Researcher: The target is a nuclease from Rhodobacterales: MIRAAALALCAAAPAAAQDVVCLGTAPNWSLRITGDTARLRTTREIDFDIPHRARAEGRDWPRALTLIGLRDSAVVVLDRLQCDAHPVTAHVLTQRGTTPILLTGCCEVVR

The starting minibinder is: VAEFVAFVEEKAKNDDFTAEEADEYFDIAFEMLQKYQDDPEDQRMLERAMILIHRAEVRADRREDRRARRRGIRGGGRRGRRARRRRRRRRRRR

Folding the sequences together gives this model.
């Protein structure tokens, strides 16, 4: 009996890998994540697909996203750690040419 | 800055952003964020606006995706806008 209906409702394991907007200062940068795409703005704007997501092994957070664009790639790590007035911290590891770039900033979850 | 943010807040409240408008306004807000980076209050206001704009973009993309699925049309939503932006960039490079 059922049970099964209650299970279906509890299977609302929600809204986890959500759309977010991340912003940083000094330098200013932004990252918009919508579904399986992302747009990073630094000195220029780069569009990415998000083919892979991972959670920290044994935990729900932090989470890593693999961003793949035409000529660029990045790894975004999101952690549920308060960052100023925002509930999520982001780190973006990417490159400018051969120079590694690590950006950090705060994110708001969009519902 | 305050006037821009108030405009964005009202437009978002009225659900009056298309996805393309949201994309454009986000870029405008980012440029203002860089221009007015010396004022912490401007930074906070612009950050708030950018969050609202992105929320509006997400909602508008979801509407477009639902419509496209109902009609069987490809190229709606963020993926469609991204493809169109690439084509515009190519034309400008000529």
């Amino acid at each position: 009996m059922i049970r099964a209906a209650a299970l279906a409702l509890c299977a609302a394991a929600p809204a986890a890998a959500q759309d977010v907007v991340c912003l940083g200062t000094a330098p200013n940068w932004s990252l918009r994540i919508t579904g399986d795409t992302a747009r990073l703005r630094t000195t220029r704007e780069i569009d990415f697909d998000i083919p892979h997501r991972a959670r920290a092994e044994g935990r729900d957070w932090p989470r890593a996203l693999t961003l793949i664009g035409l000529r660029d790639s990045a790894v975004v790590v999101l952690d549920r750690l308060q960052c100023d007035a925002h509930p999520v911290t982001a780190h973006v590891l990417t490159q400018r040419g051969t120079t590694p770039i690590l950006l950090t900033g705060c994110c708001e979850v969009v519902r | 800055v305050a006037e821009f943010v108030a405009f964005v807040e009202e437009k978002a409240k009225n659900d009056d952003f298309t996805a393309e408008e949201a994309d454009e306004y986000f870029d405008i807000a980012f440029e203002m964020l860089q221009k007015y980076q010396d004022d912490p209050e401007d930074q906070r206001m612009l950050e708030r606006a950018m969050i609202l704009i992105h929320r509006a973009e997400v909602r508008a993309d979801r509407r477009e995706d639902r419509r496209a699925r109902r009609r069987g049309i490809r190229g709606g939503g963020r993926r469609g806008r991204r493809a169109r932006r690439r084509r515009r960039r190519r034309r400008r490079r000529r």

Modeller: Every structure and binding outcome discussed here is a computed prediction, not a measurement.

Researcher: What does E47T do? The binder's E47, in helix 3, rests against the target's L23.

Modeller: It is predicted to be neutral, so the starting design remains the incumbent. Threonine still meets L23, which suggests this contact needs no negative charge.

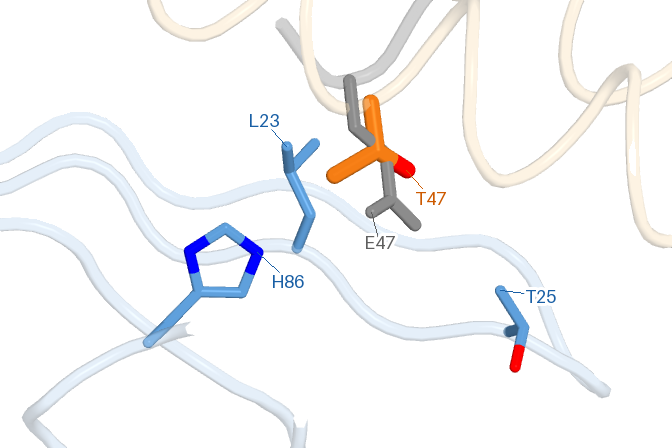
E47T beside the target's L23, T25 and H86, with the old side chain gray, the new one orange and target residues blue. Dashes in these pictures mark polar contacts in a single prediction; the text counts only contacts that most of the models share.

Researcher: And R78E, in helix 4? The arginine touches the target's T34, hydrogen-bonds to T37 and lies near R39.

Modeller: The predicted effect is positive, and this variant becomes the incumbent. E78 has no lasting target contact, but the binder's D27 gains a salt bridge to R39. Reversing the charge probably relieves repulsion near that target arginine.

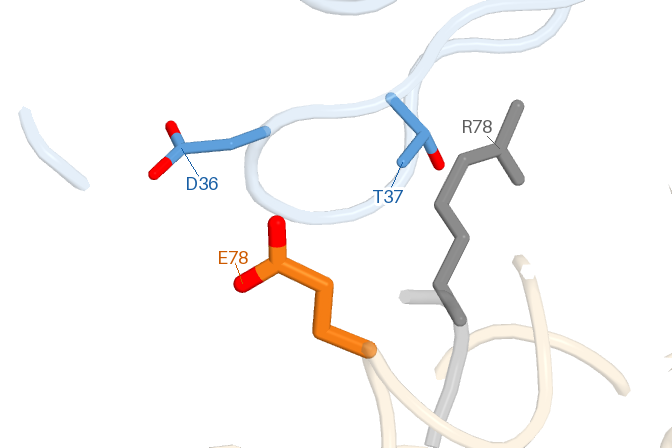
R78E with the target's D36 and T37, the old binder laid onto the new pose.

Researcher: Since that glutamate holds nothing directly, what about E78I?

Modeller: It comes out behind in the prediction, so E78 stays. Isoleucine reaches the target's T34, but the binder's D27 loses its bridge to R39. Negative charge may be more useful in this arginine-rich helix than a small nonpolar contact.

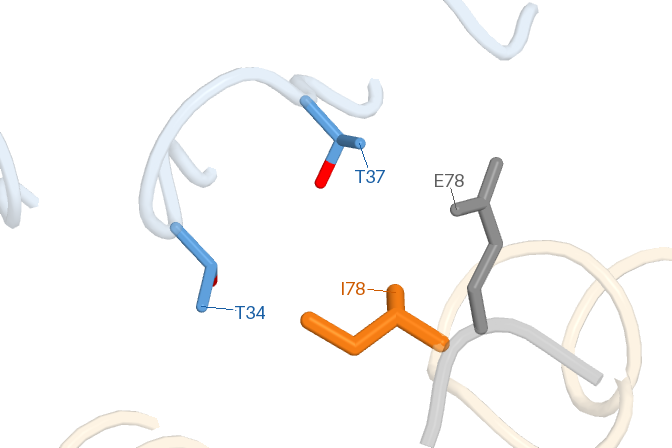
E78I with the target's T34 and T37, the old binder laid onto the new pose.

Researcher: In helix 2, the binder's E31 forms a salt bridge with the target's R41. How does E31Y fare?

Modeller: Predicted binding is weaker, and E31 is kept. Tyrosine finds no stable partner, and the binder's L33 and V58 lose contacts too. The cost may come from these wider changes as well as the missing bridge.

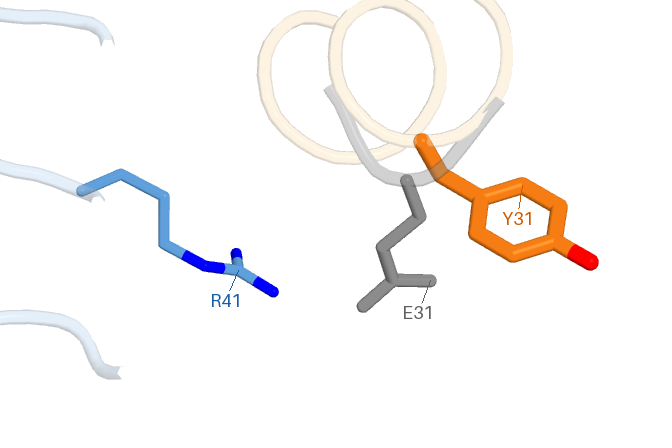
E31Y beside the target's R41.

Researcher: What about L33S, where the binder's leucine leans on the target's N28?

Modeller: Predicted affinity is higher, making this the incumbent. S33 hydrogen-bonds to N28 through both side chain and backbone, and the binder's E47 picks up the target's H86. A small polar residue seems a better partner than leucine for this loop asparagine.

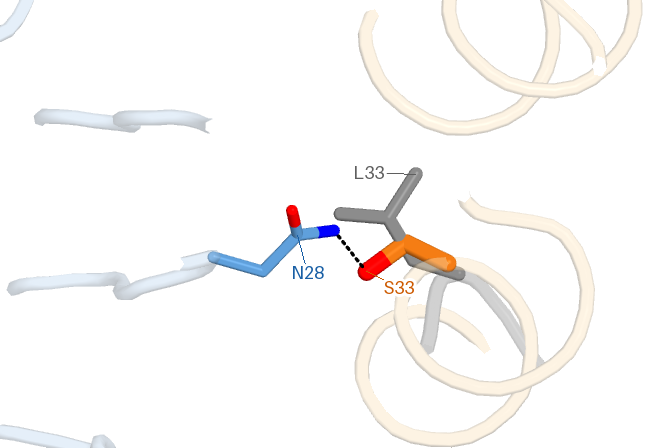
L33S beside the target's N28.

Researcher: D23G changes a helix 2 aspartate that pairs with the target's R32 and R39. What follows?

Modeller: The predicted effect is negative, so D23 stays. Glycine only grazes R32. Losing the salt bridges is the likely cause, and glycine's flexibility may also loosen the helix.

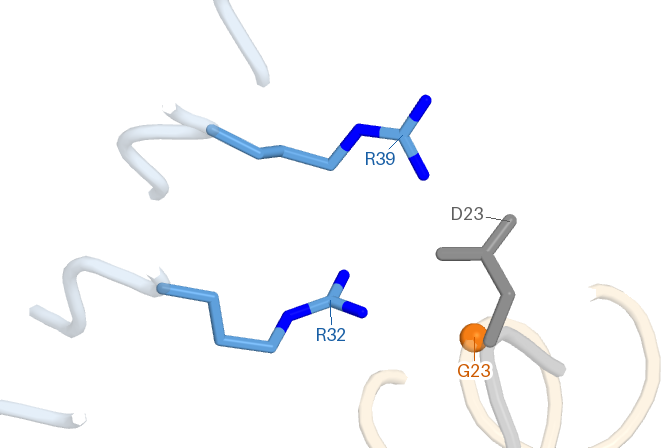
D23G with the target's R32 and R39.

Researcher: And Q34N? The binder's glutamine only brushes the target's N28, R41 and T42.

Modeller: Predicted binding is about the same, and the incumbent stands. The shorter amide hydrogen-bonds to N28, but an exposed bond may gain little over one to water.

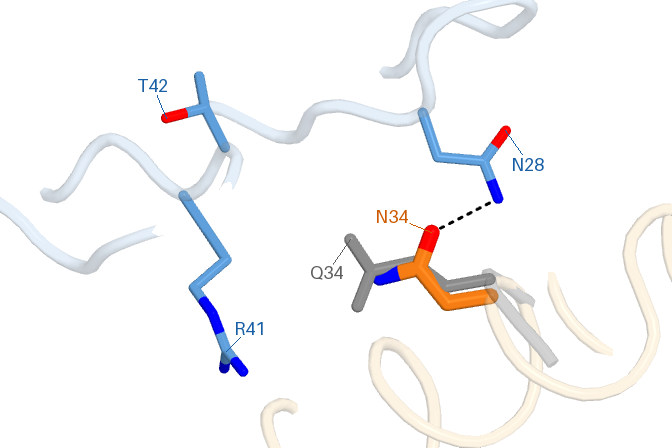
Q34N with the target's N28, R41 and T42.

Researcher: What if E31R, E47H and E57K come together? The binder's E31 bridges to the target's R41, E47 touches L23 and hydrogen-bonds to H86, and E57 bridges to R32.

Modeller: Together they are predicted to be neutral, and none is kept. R31 sits near the like-charged R41, H47 keeps only L23, and K57 hardly reaches R32. New contacts, including the binder's Q43 with the target's T25, might compensate, but the effects cannot be separated. Those salt bridges appear dispensable in this combination.

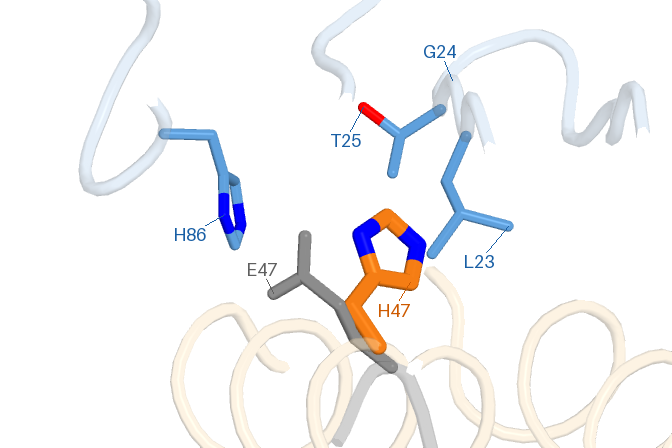
E47H with the target's L23, G24, T25 and H86.

Researcher: What does S33P do, given the binder serine's hydrogen bonds to the target's N28?

Modeller: It falls far behind in the prediction, so S33 remains. Proline makes no lasting target contact. It has neither a hydroxyl nor a backbone NH to donate, and probably distorts helix 2 as well.

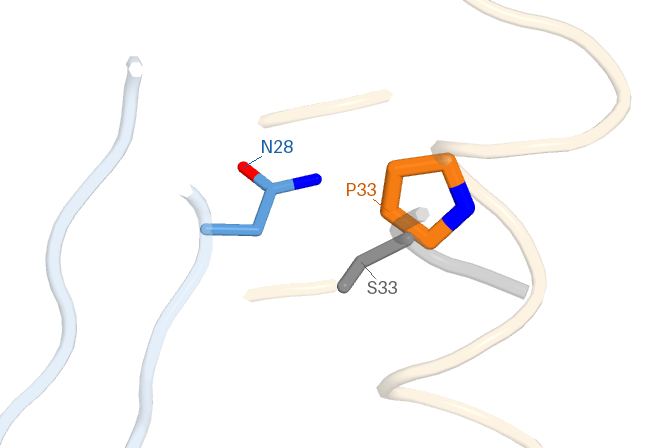
S33P beside the target's N28.

Researcher: The binder's H54, in helix 3, lies against the target's D19, V20, V21 and R32, and hydrogen-bonds to T34 and the I33 backbone. How about H54S?

Modeller: Predicted affinity is lower, and H54 is retained. Serine reaches only V21, the pose shifts, and the binder's F26 loses V21 and R32. A bulky side chain seems necessary to seat the helix on these strands.

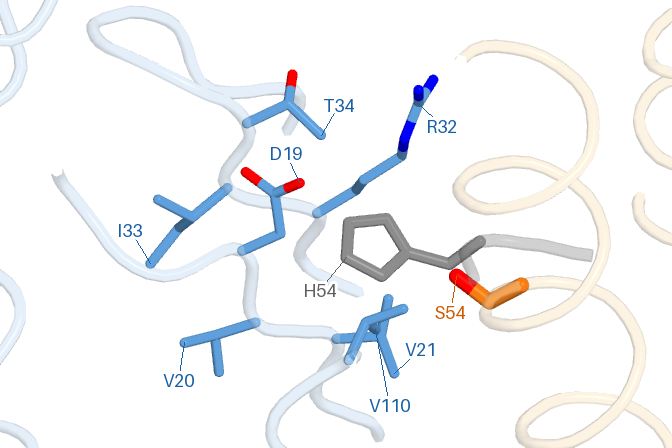
H54S with the target's D19, V20, V21, R32, I33, T34 and V110.

Researcher: And R82E, at a helix 4 arginine that pairs with the target's D49?

Modeller: The prediction is essentially unchanged, as is the incumbent. Glutamate now sits near a like charge without evident penalty, suggesting that this salt bridge contributes little.

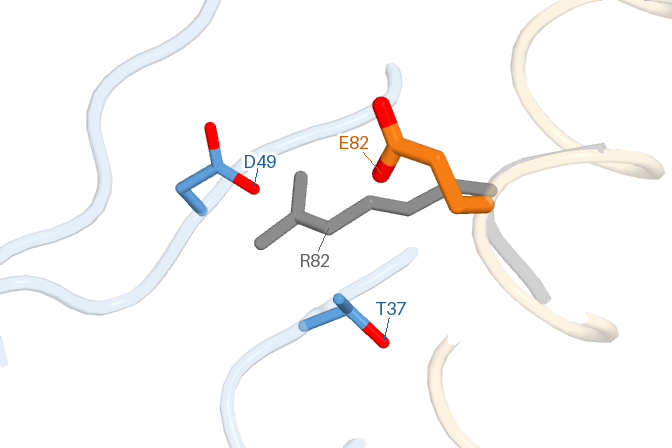
R82E with the target's T37 and D49.

Researcher: The binder's F26 covers the target's V21, S30 and R32. What comes of F26Y?

Modeller: It is predicted to be strongly deleterious, so F26 stays. Tyrosine keeps those contacts and adds a hydrogen bond to S30, while the binder's H54 loses D19, V20 and T34. The hydroxyl may crowd the site or be costly to bury, though the contacts alone don't explain so large a drop.

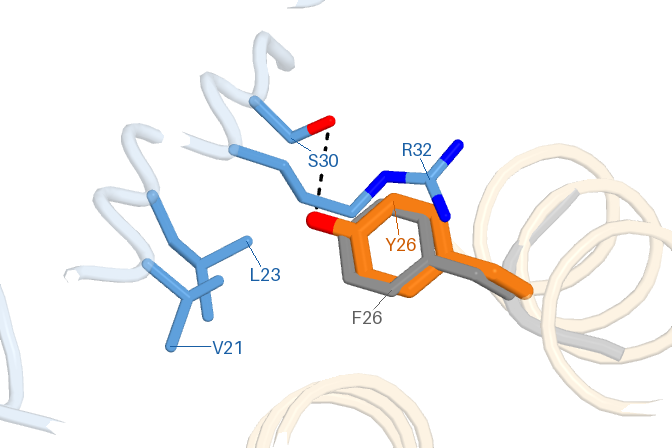
F26Y with the target's V21, L23, S30 and R32.

Researcher: What about I51H? The binder's isoleucine sits against the target's V21 and E108.

Modeller: Predicted binding is much weaker, and I51 is kept. Histidine touches the same residues plus the target's L23 and H86. A polar ring is probably a poor match for the nonpolar V21 and L23, however much it touches.

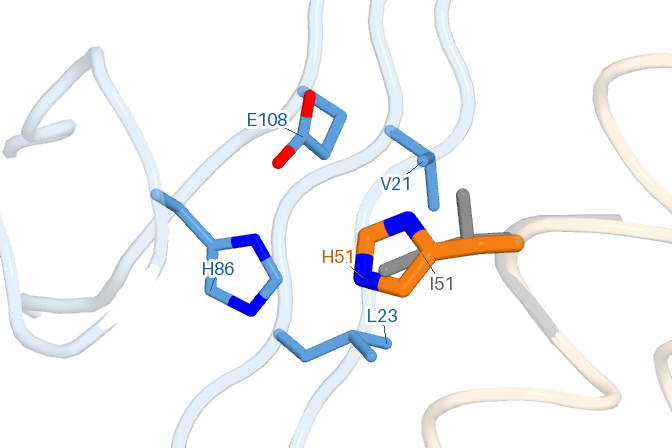
I51H with the target's V21, L23, H86 and E108.

Researcher: How do Q34L, R88Y and R89Y fare together? The binder's Q34 skims the target's N28, R41 and T42. In helix 4, R88 lies against R39 and bridges to E45 and D47, while R89 grazes D47 and L70.

Modeller: This variant comes out behind in the prediction and is dropped. L34 rests on N28, neither tyrosine holds the target, and the pose shifts, breaking the bridge from the binder's D27 to the target's R41. Losing R88's bridges may contribute, but no single mutation can be blamed.

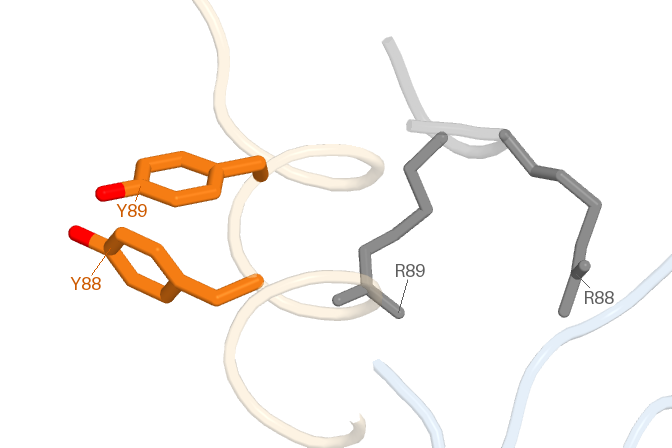
R88Y and R89Y, the old binder laid onto the new pose, with no target residue near enough to draw.

Researcher: And R62K? This helix 3 arginine pairs with the target's D19 and hydrogen-bonds to the R111 backbone.

Modeller: The predicted effect is negative, so R62 remains. Lysine loses D19 and only brushes R111. Charge alone seems insufficient, as arginine's longer reach and forked tip can better span the two partners.

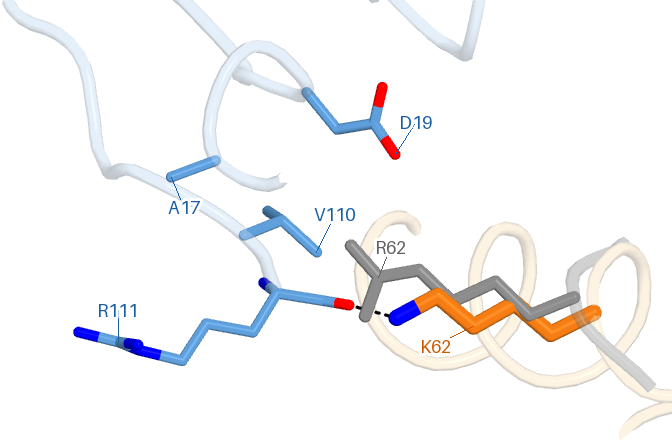
R62K with the target's A17, D19, V110 and R111.

Researcher: What happens with E47P, where the binder's glutamate touches the target's L23 and hydrogen-bonds to H86?

Modeller: Predicted affinity is far lower, and the incumbent holds. Proline keeps L23 but loses H86, and the binder's S33 and H54 also lose contacts. Since the variant with H47 tolerates losing H86, disruption of helix 3 is the likelier cause.

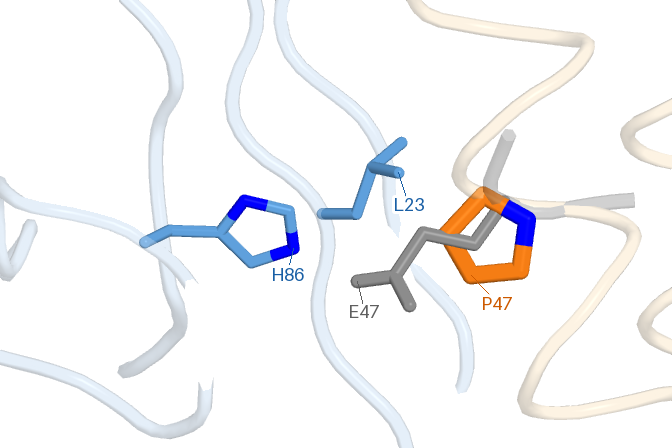
E47P with the target's L23 and H86.

Researcher: What about Q37E, E47Q and H54F together? The binder's Q37, in a loop, grazes the target's N28, and E47 meets L23 and H86. H54 lies on D19, V20, V21 and R32, with hydrogen bonds to I33 and T34.

Modeller: The combination is predicted to be beneficial and becomes the incumbent. E37 still only grazes N28, and Q47 keeps L23. F54 gives up the hydrogen bonds but spreads across D19, V20, V21, R32, T34 and V110, while the binder's R55 gains a bridge to the target's E108. A nonpolar ring plausibly suits these valines, though no variant isolates its effect.

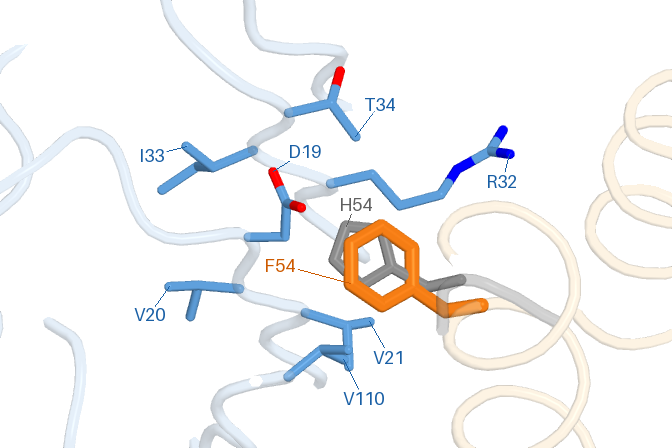
H54F with the target's D19, V20, V21, R32, I33, T34 and V110.

Researcher: Which design is best overall?

Modeller: That last variant, carrying L33S, Q37E, E47Q, H54F and R78E. It comes out far ahead of the start in the prediction, with a confidently modelled interface. Its sequence is: VAEFVAFVEEKAKNDDFTAEEADEYFDIAFEMSQKYEDDPEDQRMLQRAMILIFRAEVRADRREDRRARRRGIRGGGERGRRARRRRRRRRRRR

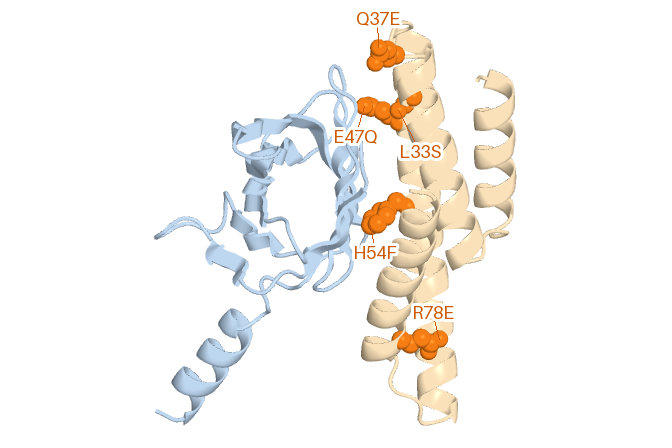
The final complex, with the target pale blue, the binder pale orange and side chains that differ from the start as orange spheres.

Researcher: So what does this target want from a binder?

Modeller: The predictions favor helices 2 and 3 laid across its strands, with a nonpolar core around the target's V21, L23 and V110. In the binder, that means phenylalanine at 26, isoleucine at 51 and a bulky ring at 54, with F30 and M50 alongside, though those two are untested.

Around the core, they favor binder D23 facing the target's R32 and R39, serine at 33 for the target's N28, and arginine at 62 for the target's D19 and R111 backbone. Glutamate is preferred at binder position 78, even without direct contact, while 34, 47 and 82 allow some variation.

They disfavor proline at 33 or 47, glycine at 23, tyrosine at 26 or 31, histidine at 51, serine at 54 and lysine at 62. An added hydrogen bond or a wider footprint does not by itself bring stronger predicted binding.